The target is a MerR family transcriptional regulator from Lactobacillaceae.

Target sequence: MEAFMSVSYTIGEVAAITHLSIPTIRYYDKEGLIPDLQKDQAGVRCFTAQNLSALEMINCLKTAGMSIKDIRTFMQWNLEGDATLIKRLNFFNQLHTAVENQMQQLEQTLNTIEYKQHYYRQAVADGTEKYVKTGTAHTAATANEQDR

The starting design is a helical minibinder of 93 residues: MSEVEYYAALIDKLEPLIDKLERRADELERSEGPDEERLAYIREVIRASRRMVKAHSQQLARIKAQPSPGVADELQTIHVILGRVERVYKSLS

Structure prediction before any mutation:
């Protein structure tokens, strides 16, 4: 039987589909995180489906705050097969919690930004920060300048 | 449905989605003051997705002609492409 041939992709195609920059993909390759990444005779990287799957996993783990060292540890667990299934499940349970905490922090930041948007919209309408700083309502004369 | 049938269905689903994205990109290009950097990225996604879908169609034909060890990585790749195209399209709607 003839050997099975894999689909291959360029670094530019991989970058577009994963929304990763080409420098980031090169960095992951330099750090040895993309197993069996091949180059053609001209030295151009040829990505397989397996390489793309690895990149998606690496990026997910990196986004969740993992170091390169910890990402290597997880990839090693994958190679060890079923013996590490519980370790890998517990790992994703912990990541889920960490990502939820990051989302809560971003929600708090967004709330602050929304308050400042309201504050400065009012200050712009007033032509000054004076009233929003003191919490004082504007007079009818200022409202007429805004012309509803 | 078998894994190979599911893989084929995802390939078939992708082409009309890419076509919809391209039509939306064409509309944005004709608009006044398009975001050129954003539009360039969208065109890159369209080009990459079309070539990758064609390569997966050829891979599906090879799988049907010769037994292979499965399509798990192919399915993961197709899901990445589908997700990117859908997210980019949704961001424009």
């Amino acid at each position: 039987m003839e050997a099975f041939m894999s689909v291959s992709y360029t670094i530019g195609e991989v970058a577009a589909i994963t929304h990763l920059s080409i420098p980031t993909i090169r960095y992951y390759d330099k750090e040895g995180l993309i197993p069996d990444l091949q180059k053609d005779q001209a030295g151009v990287r040829c990505f397989t489906a397996q390489n793309l799957s690895a990149l998606e996993m690496i990026n997910c783990l990196k986004t969740a705050g993992m170091s390169i060292k910890d990402i290597r540890t997880f990839m090693q667990w994958n190679l060890e097969g079923d013996a590490t299934l519980i370790k890998r499940l517990n790992f994703f349970n912990q990541l889920h919690t960490a990502v939820e905490n990051q989302m809560q922090q971003l929600e708090q930041t967004l709330n602050t930004i929304e308050y400042k948007q309201h504050y400065y919209r009012q200050a712009v309408a007033d032509g000054t920060e004076k009233y929003v700083k003191t919490g004082t309502a504007h007079t009818a004369a200022t409202a007429n300048e805004q012309d509803r | 449905m078998s894994e190979v049938e599911y893989y084929a269905a995802l390939i078939d689903k992708l082409e009309p989605l890419i076509d919809k994205l391209e039509r939306r990109a064409d509309e944005l290009e004709r608009s006044e003051g398009p975001d050129e950097e954003r539009l360039a990225y969208i065109r890159e996604v369209i080009r990459a997705s079309r070539r990758m879908v064609k390569a997966h169609s050829q891979q599906l034909a090879r799988i049907k002609a010769q037994p292979s060890p499965g399509v798990a990585d192919e399915l993961q790749t197709i899901h990445v492409i589908l997700g990117r195209v859908e997210r980019v399209y949704k961001s424009l709607s």

The site on the target combines a loop near the N-terminus (F4 to T10), a helix carrying E13, A16 and I17 with H19 just beyond it, and another helical stretch from A49 to E56. The binder meets it mainly with helices 2 and 3. Nothing here is measured experimentally; all structures and binding effects are computational predictions.

Step 1 makes Y41H in binder helix 2 and Q66T in a loop. The predicted consequence is weakened binding. Binder Y41 hydrogen-bonds to the backbone of target A16 and rests against target H19, whereas the shorter histidine only brushes H19. Position 66 gives up a faint contact with target M1, and binder R51 and R84 rearrange their contacts. Losing the tyrosine's reach is a plausible cause, though the edits are not separated. Neither is kept.

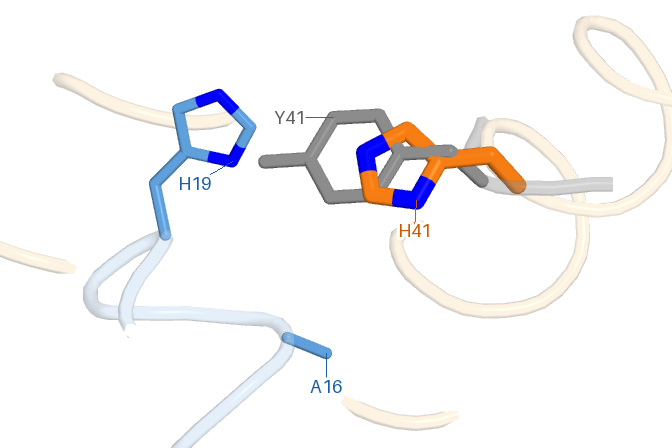
Y41H near target A16 and H19, with the old side chain in gray, the new one in orange and target residues in blue. Each close-up shows one of several predicted models, with close polar atoms joined by dashes; the text goes by what most predictions agree on, which may be fewer bonds.

Step 2: the P34G and V80F variant, set against the starting design, is predicted to be a far weaker binder. Loop residue P34 has no stable contact with the target, while V80 in binder helix 3 sits against target I17 and E56. The variant cannot be placed reliably on the target. Phenylalanine may be too bulky here, or glycine may loosen the binder's loop. Both edits are dropped.

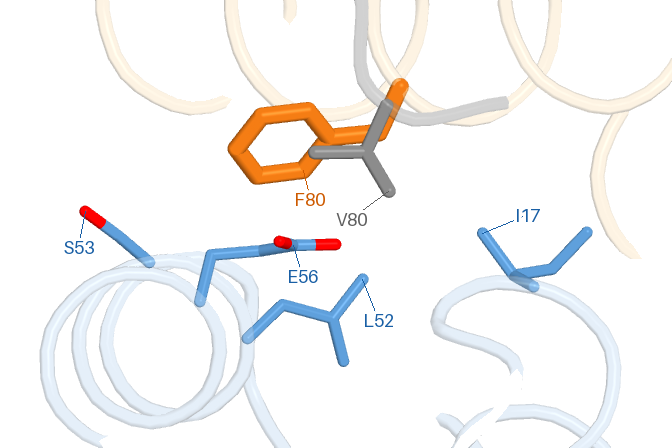
V80F with target I17, L52, S53 and E56.

Step 3: if P69Q is made, binding to the target is likely to be better. This binder loop position makes no lasting target contact as either proline or glutamine. Elsewhere, binder V45 comes to rest on target A16. Removing proline's backbone constraint might let the helices settle differently, but the contacts give no direct explanation. P69Q is carried forward in the best design so far.

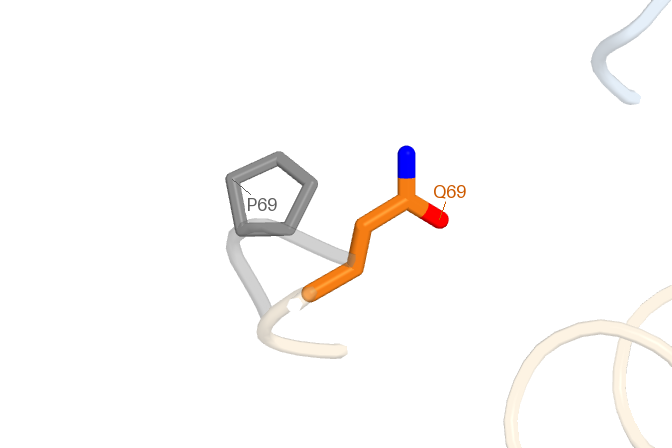
P69Q, with no target residue close enough to be drawn.

Step 4: the binder with A55I and Q59Y, both in helix 2, is predicted to underperform the best design so far by a wide margin. Both positions already lie against target V7 and stay there, with I55 also reaching target Y9. Further along the helix, binder Y41 loses its hydrogen bond to target A16, and binder V45 loses contact with the same residue. Added bulk at one end of the helix may disturb the other. The pair is discarded.

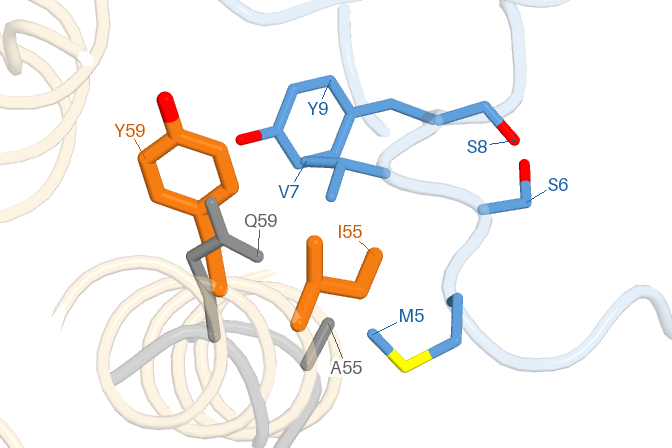
A55I and Q59Y beside target M5, S6, V7, S8 and Y9.

Step 5 makes D73Y in binder helix 3. The computed consequence is greatly weakened binding. The aspartate touches target A49 and Q50 and hydrogen-bonds to Q50. Tyrosine lies against target Q50 and S53 without that bond, and binder R47 gains a salt bridge to target E13. Either the lost bond or the large ring could be responsible. D73 stays.

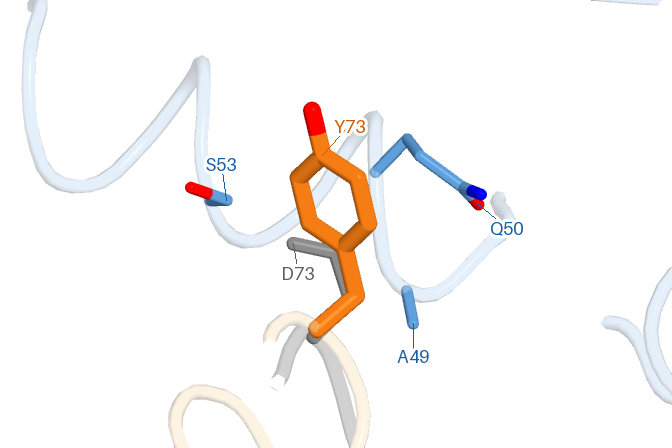
D73Y with target A49, Q50 and S53.

Step 6: the E44R and M52Q variant, compared with the best design so far, is modelled as a much weaker binder. In binder helix 2, E44 only skims target G12 and A16, while M52 nestles among target Y9, E13 and I17. No dependable bound arrangement emerges for the variant. A polar amide probably suits the surfaces of Y9 and I17 less well than methionine does, though E44R may contribute. Neither is retained.

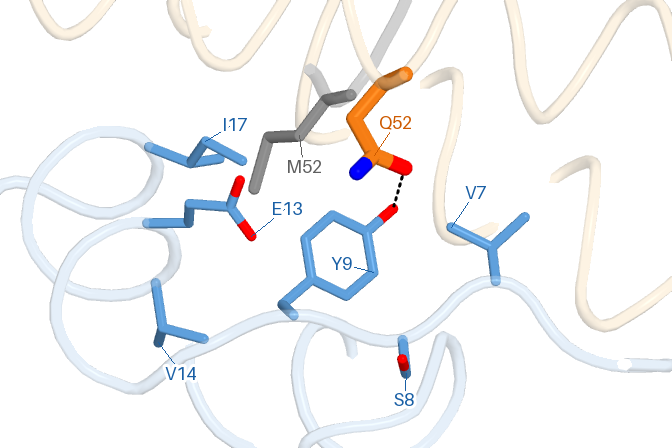
M52Q among target residues including Y9, E13, V14 and I17.

Step 7: if V45F and R51A are made in helix 2, binding is likely to be far poorer. Binder V45 contacts target A16, and binder R51 forms a salt bridge with target E13 and a hydrogen bond to the backbone of target S8. Alanine can supply neither polar interaction, and phenylalanine may crowd A16. The variant's placement is uncertain, and either edit could account for the loss. Both are dropped.

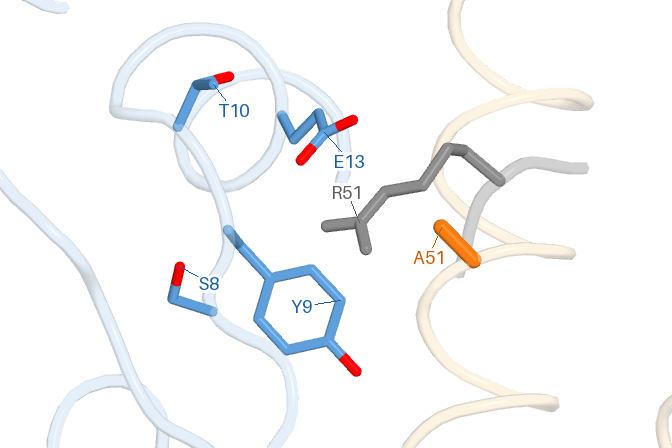
R51A with target S8, Y9, T10 and E13.

Step 8: the binder with E44A and R62E roughly matches the best design so far in predicted binding. Both helix 2 positions remain peripheral. Binder A44 keeps a light touch on target A16, and position 62 shifts from grazing target M5 and V7 to grazing F4 and M5. Their charges appear to matter little, unless the effects cancel. The edits are not carried forward.

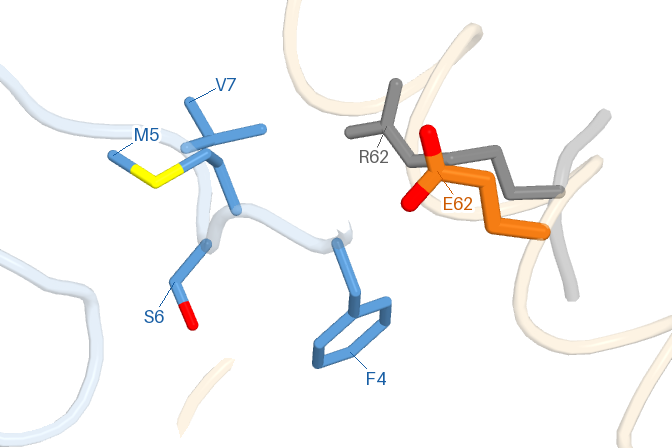
R62E beside target F4, M5, S6 and V7.

Step 9 makes V45W and M52R in helix 2. The expected consequence is severely weakened binding. The original side chains cover target A16 and the target's Y9, E13 and I17 patch, respectively, and the variant finds no convincing position on the site. Arginine could in principle pair with E13, but it also brings charge to a largely nonpolar patch, and tryptophan is much larger than valine. Neither explanation is isolated, and neither edit is kept.

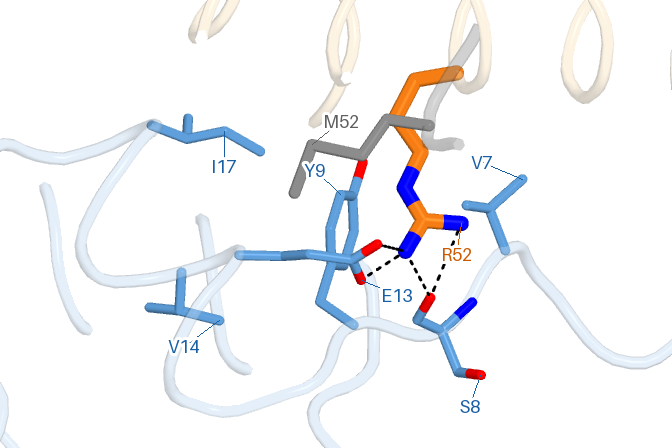
M52R among target residues including Y9, E13, V14 and I17.

Step 10: the D73A variant, set against the best design so far, is predicted to be an about equivalent binder. Alanine loses the hydrogen bond to target Q50 and retains only slight contact with target A49 and Q50. That bond therefore looks dispensable, which suggests that the trouble in step 5 is the tyrosine's bulk. With no clear gain, D73 remains.

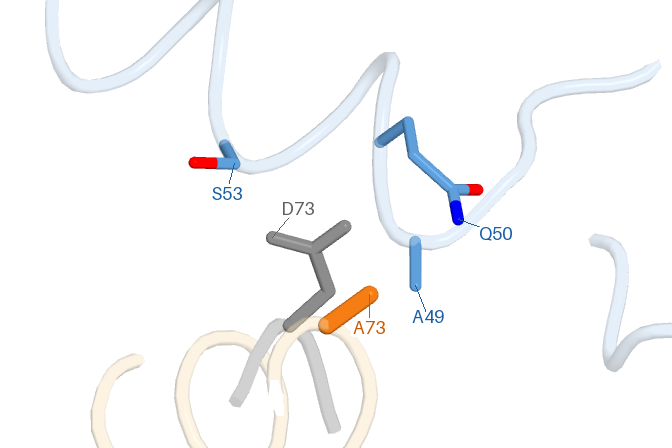
D73A with target A49, Q50 and S53.

Step 11: if Q59Y is made alone, binding is likely to be poorer. Binder Q59 contacts target V7, and the ring spreads across target F4, S6 and V7. As in step 4, however, binder Y41 loses its hydrogen bond to the backbone of target A16. Wider local contact may come at a cost elsewhere. The drop is smaller than in step 4, implying that A55I adds harm there. Q59 stays.

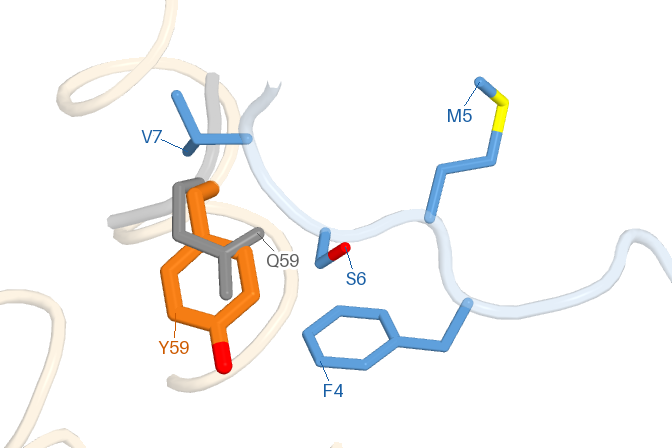
Q59Y beside target F4, M5, S6 and V7.

Step 12: the binder with E44M is computed to underperform the best design so far. Methionine settles against target A16, where glutamate only brushes target G12 and A16, so the contacts do not explain the loss. Given that alanine is tolerated in step 8, a long nonpolar chain at the rim seems a likelier problem than the missing charge. The edit is dropped.

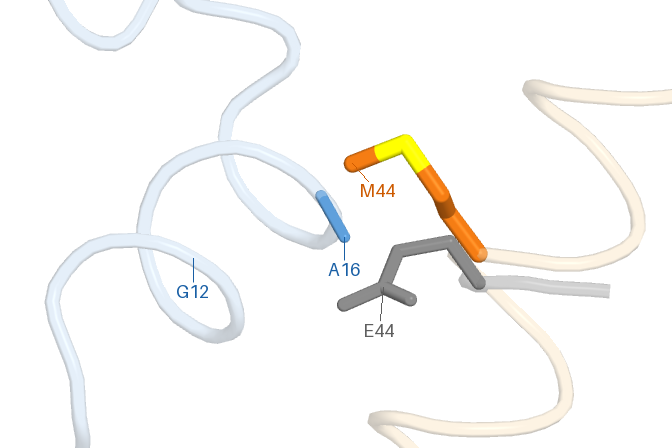
E44M with target G12 and A16.

Step 13 makes T77A and V80I in binder helix 3. The predicted consequence is greatly strengthened binding. Binder T77 lies against target Y9 and L52, whereas A77 meets target A49. Position 80 moves from target I17 and E56 to target L52, S53 and E56. Elsewhere, binder R51 fits more closely against target E13 and binder Q59 reaches target S6, while binder D73 leaves target A49 and binder Q76 loses a hydrogen bond to target S53. Trimming one side chain and enlarging another a turn away may seat the helix better, but the credit belongs to the pair. Both join P69Q in the best design so far.

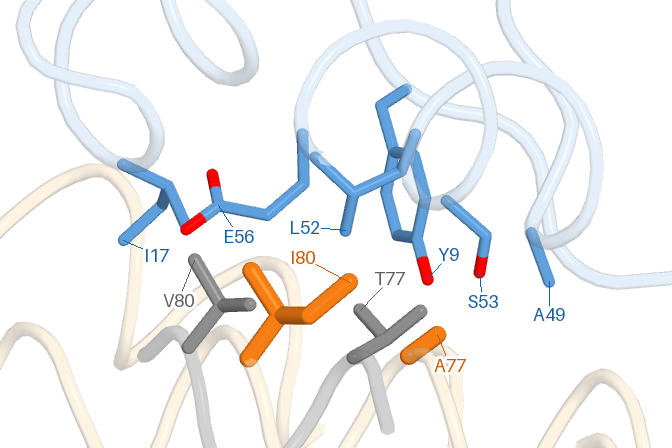
T77A and V80I with target Y9, I17, A49, L52, S53 and E56.

Step 14: the Q59Y variant of this updated design is predicted to be a weaker binder than its parent. Here binder Q59 hydrogen-bonds to the backbone of target M5 and contacts target S6 and V7. Tyrosine touches the same residues without the bond, and binder R51 loses its close fit against target E13. Since tyrosine also fares worse in step 11, the slimmer, flexible glutamine seems to suit this target loop for more than that bond alone. Q59 is retained.

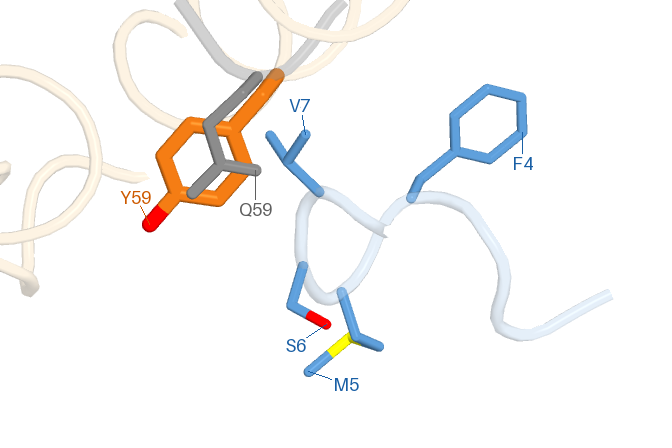
Q59Y with target F4, M5, S6 and V7.

Step 15: if S49N is made in helix 2, binding is likely to be much poorer. Binder S49 makes only glancing contact with target I17, yet the asparagine variant has no well-defined binding mode. So faint a contact does not explain the result, although there may be little room for a larger polar group. S49 stays.

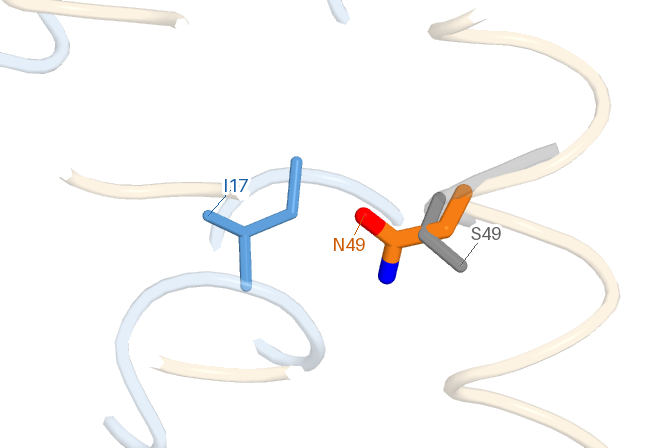
S49N next to target I17.

Step 16: the binder with A77I is expected to fall far short of the best design so far. Isoleucine keeps the contact with target A49 and adds target Y9 and L52. Meanwhile binder R51 and Q59 lose the close contacts gained in step 13, and binder Q76 returns to hydrogen-bonding with target S53. This partial reversal suggests that a branched side chain at 77, whether threonine or isoleucine, props the binder in a less favorable position. A77 is kept.

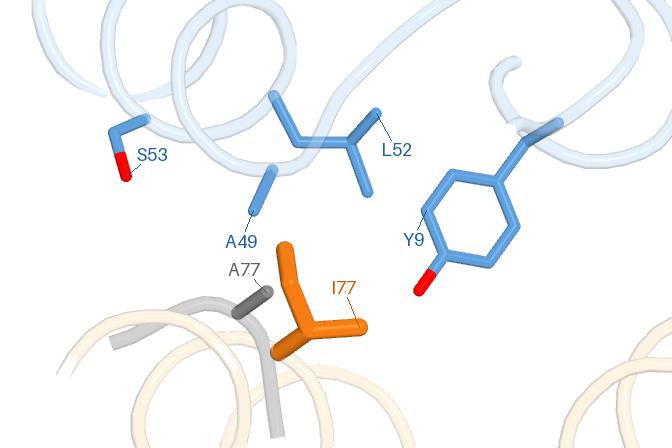
A77I with target Y9, A49, L52 and S53.

Step 17 makes I80N and I81Y in helix 3. The modelled consequence is sharply weakened binding. Binder I80 covers target L52, S53 and E56, and binder I81 bridges target I17 and L52. The variant yields no trustworthy complex. Asparagine removes nonpolar surface and tyrosine may overfill the neighboring space, but their shares are unknown. Both are discarded.

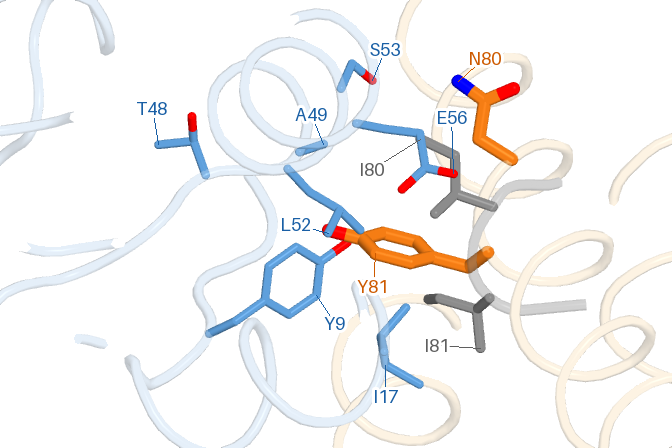
I80N and I81Y laid onto the earlier design's pose, near target residues including Y9, I17, L52, S53 and E56.

The best design overall comes from step 13 and carries P69Q, T77A and V80I. It is predicted to bind far better than the start, and its interface is modelled with confidence.

Final sequence: MSEVEYYAALIDKLEPLIDKLERRADELERSEGPDEERLAYIREVIRASRRMVKAHSQQLARIKAQPSQGVADELQAIHIILGRVERVYKSLS

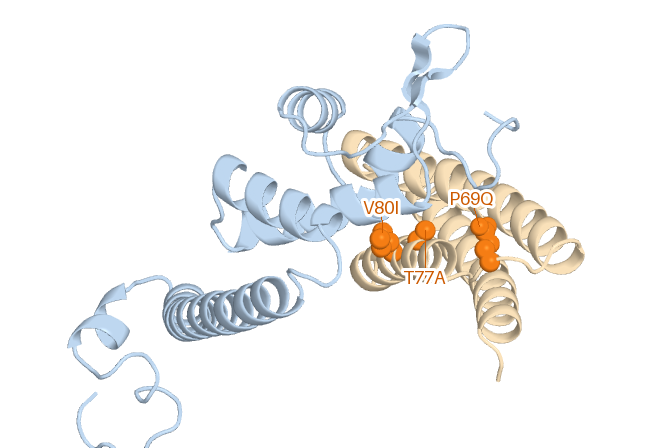
The whole final complex, with the target in pale blue, the binder in pale orange and the side chains that differ from the start as orange spheres.

For this target, the predictions favor a nonpolar center of closely fitted side chains. Binder A48, M52 and I81 gather around target I17, with M52 also meeting target Y9. Binder helix 3 does best with a small alanine at 77 facing target A49, paired with an aliphatic isoleucine at 80 against target L52, S53 and E56. Away from the interface, glutamine is favored over proline at binder position 69.

Polar contacts surround that center in the favored design. Binder Y41 reaches the backbone of target A16, binder R51 pairs with target E13, and binder Q59 follows the target's N-terminal loop. Binder H56 and R84 hydrogen-bond to target Y9 and the target I17 backbone, respectively, although no edit tests them.

The predictions argue against tyrosine at binder positions 59 and 73, isoleucine at 77, asparagine at 49 and methionine at 44. Less directly, since the evidence comes from paired edits, they disfavor aromatics at 45, 80 and 81, added bulk at 55, polar or charged replacements at 52, asparagine at 80, and shortening Y41 or R51. At this site, a larger side chain that touches more of the target often lowers predicted binding.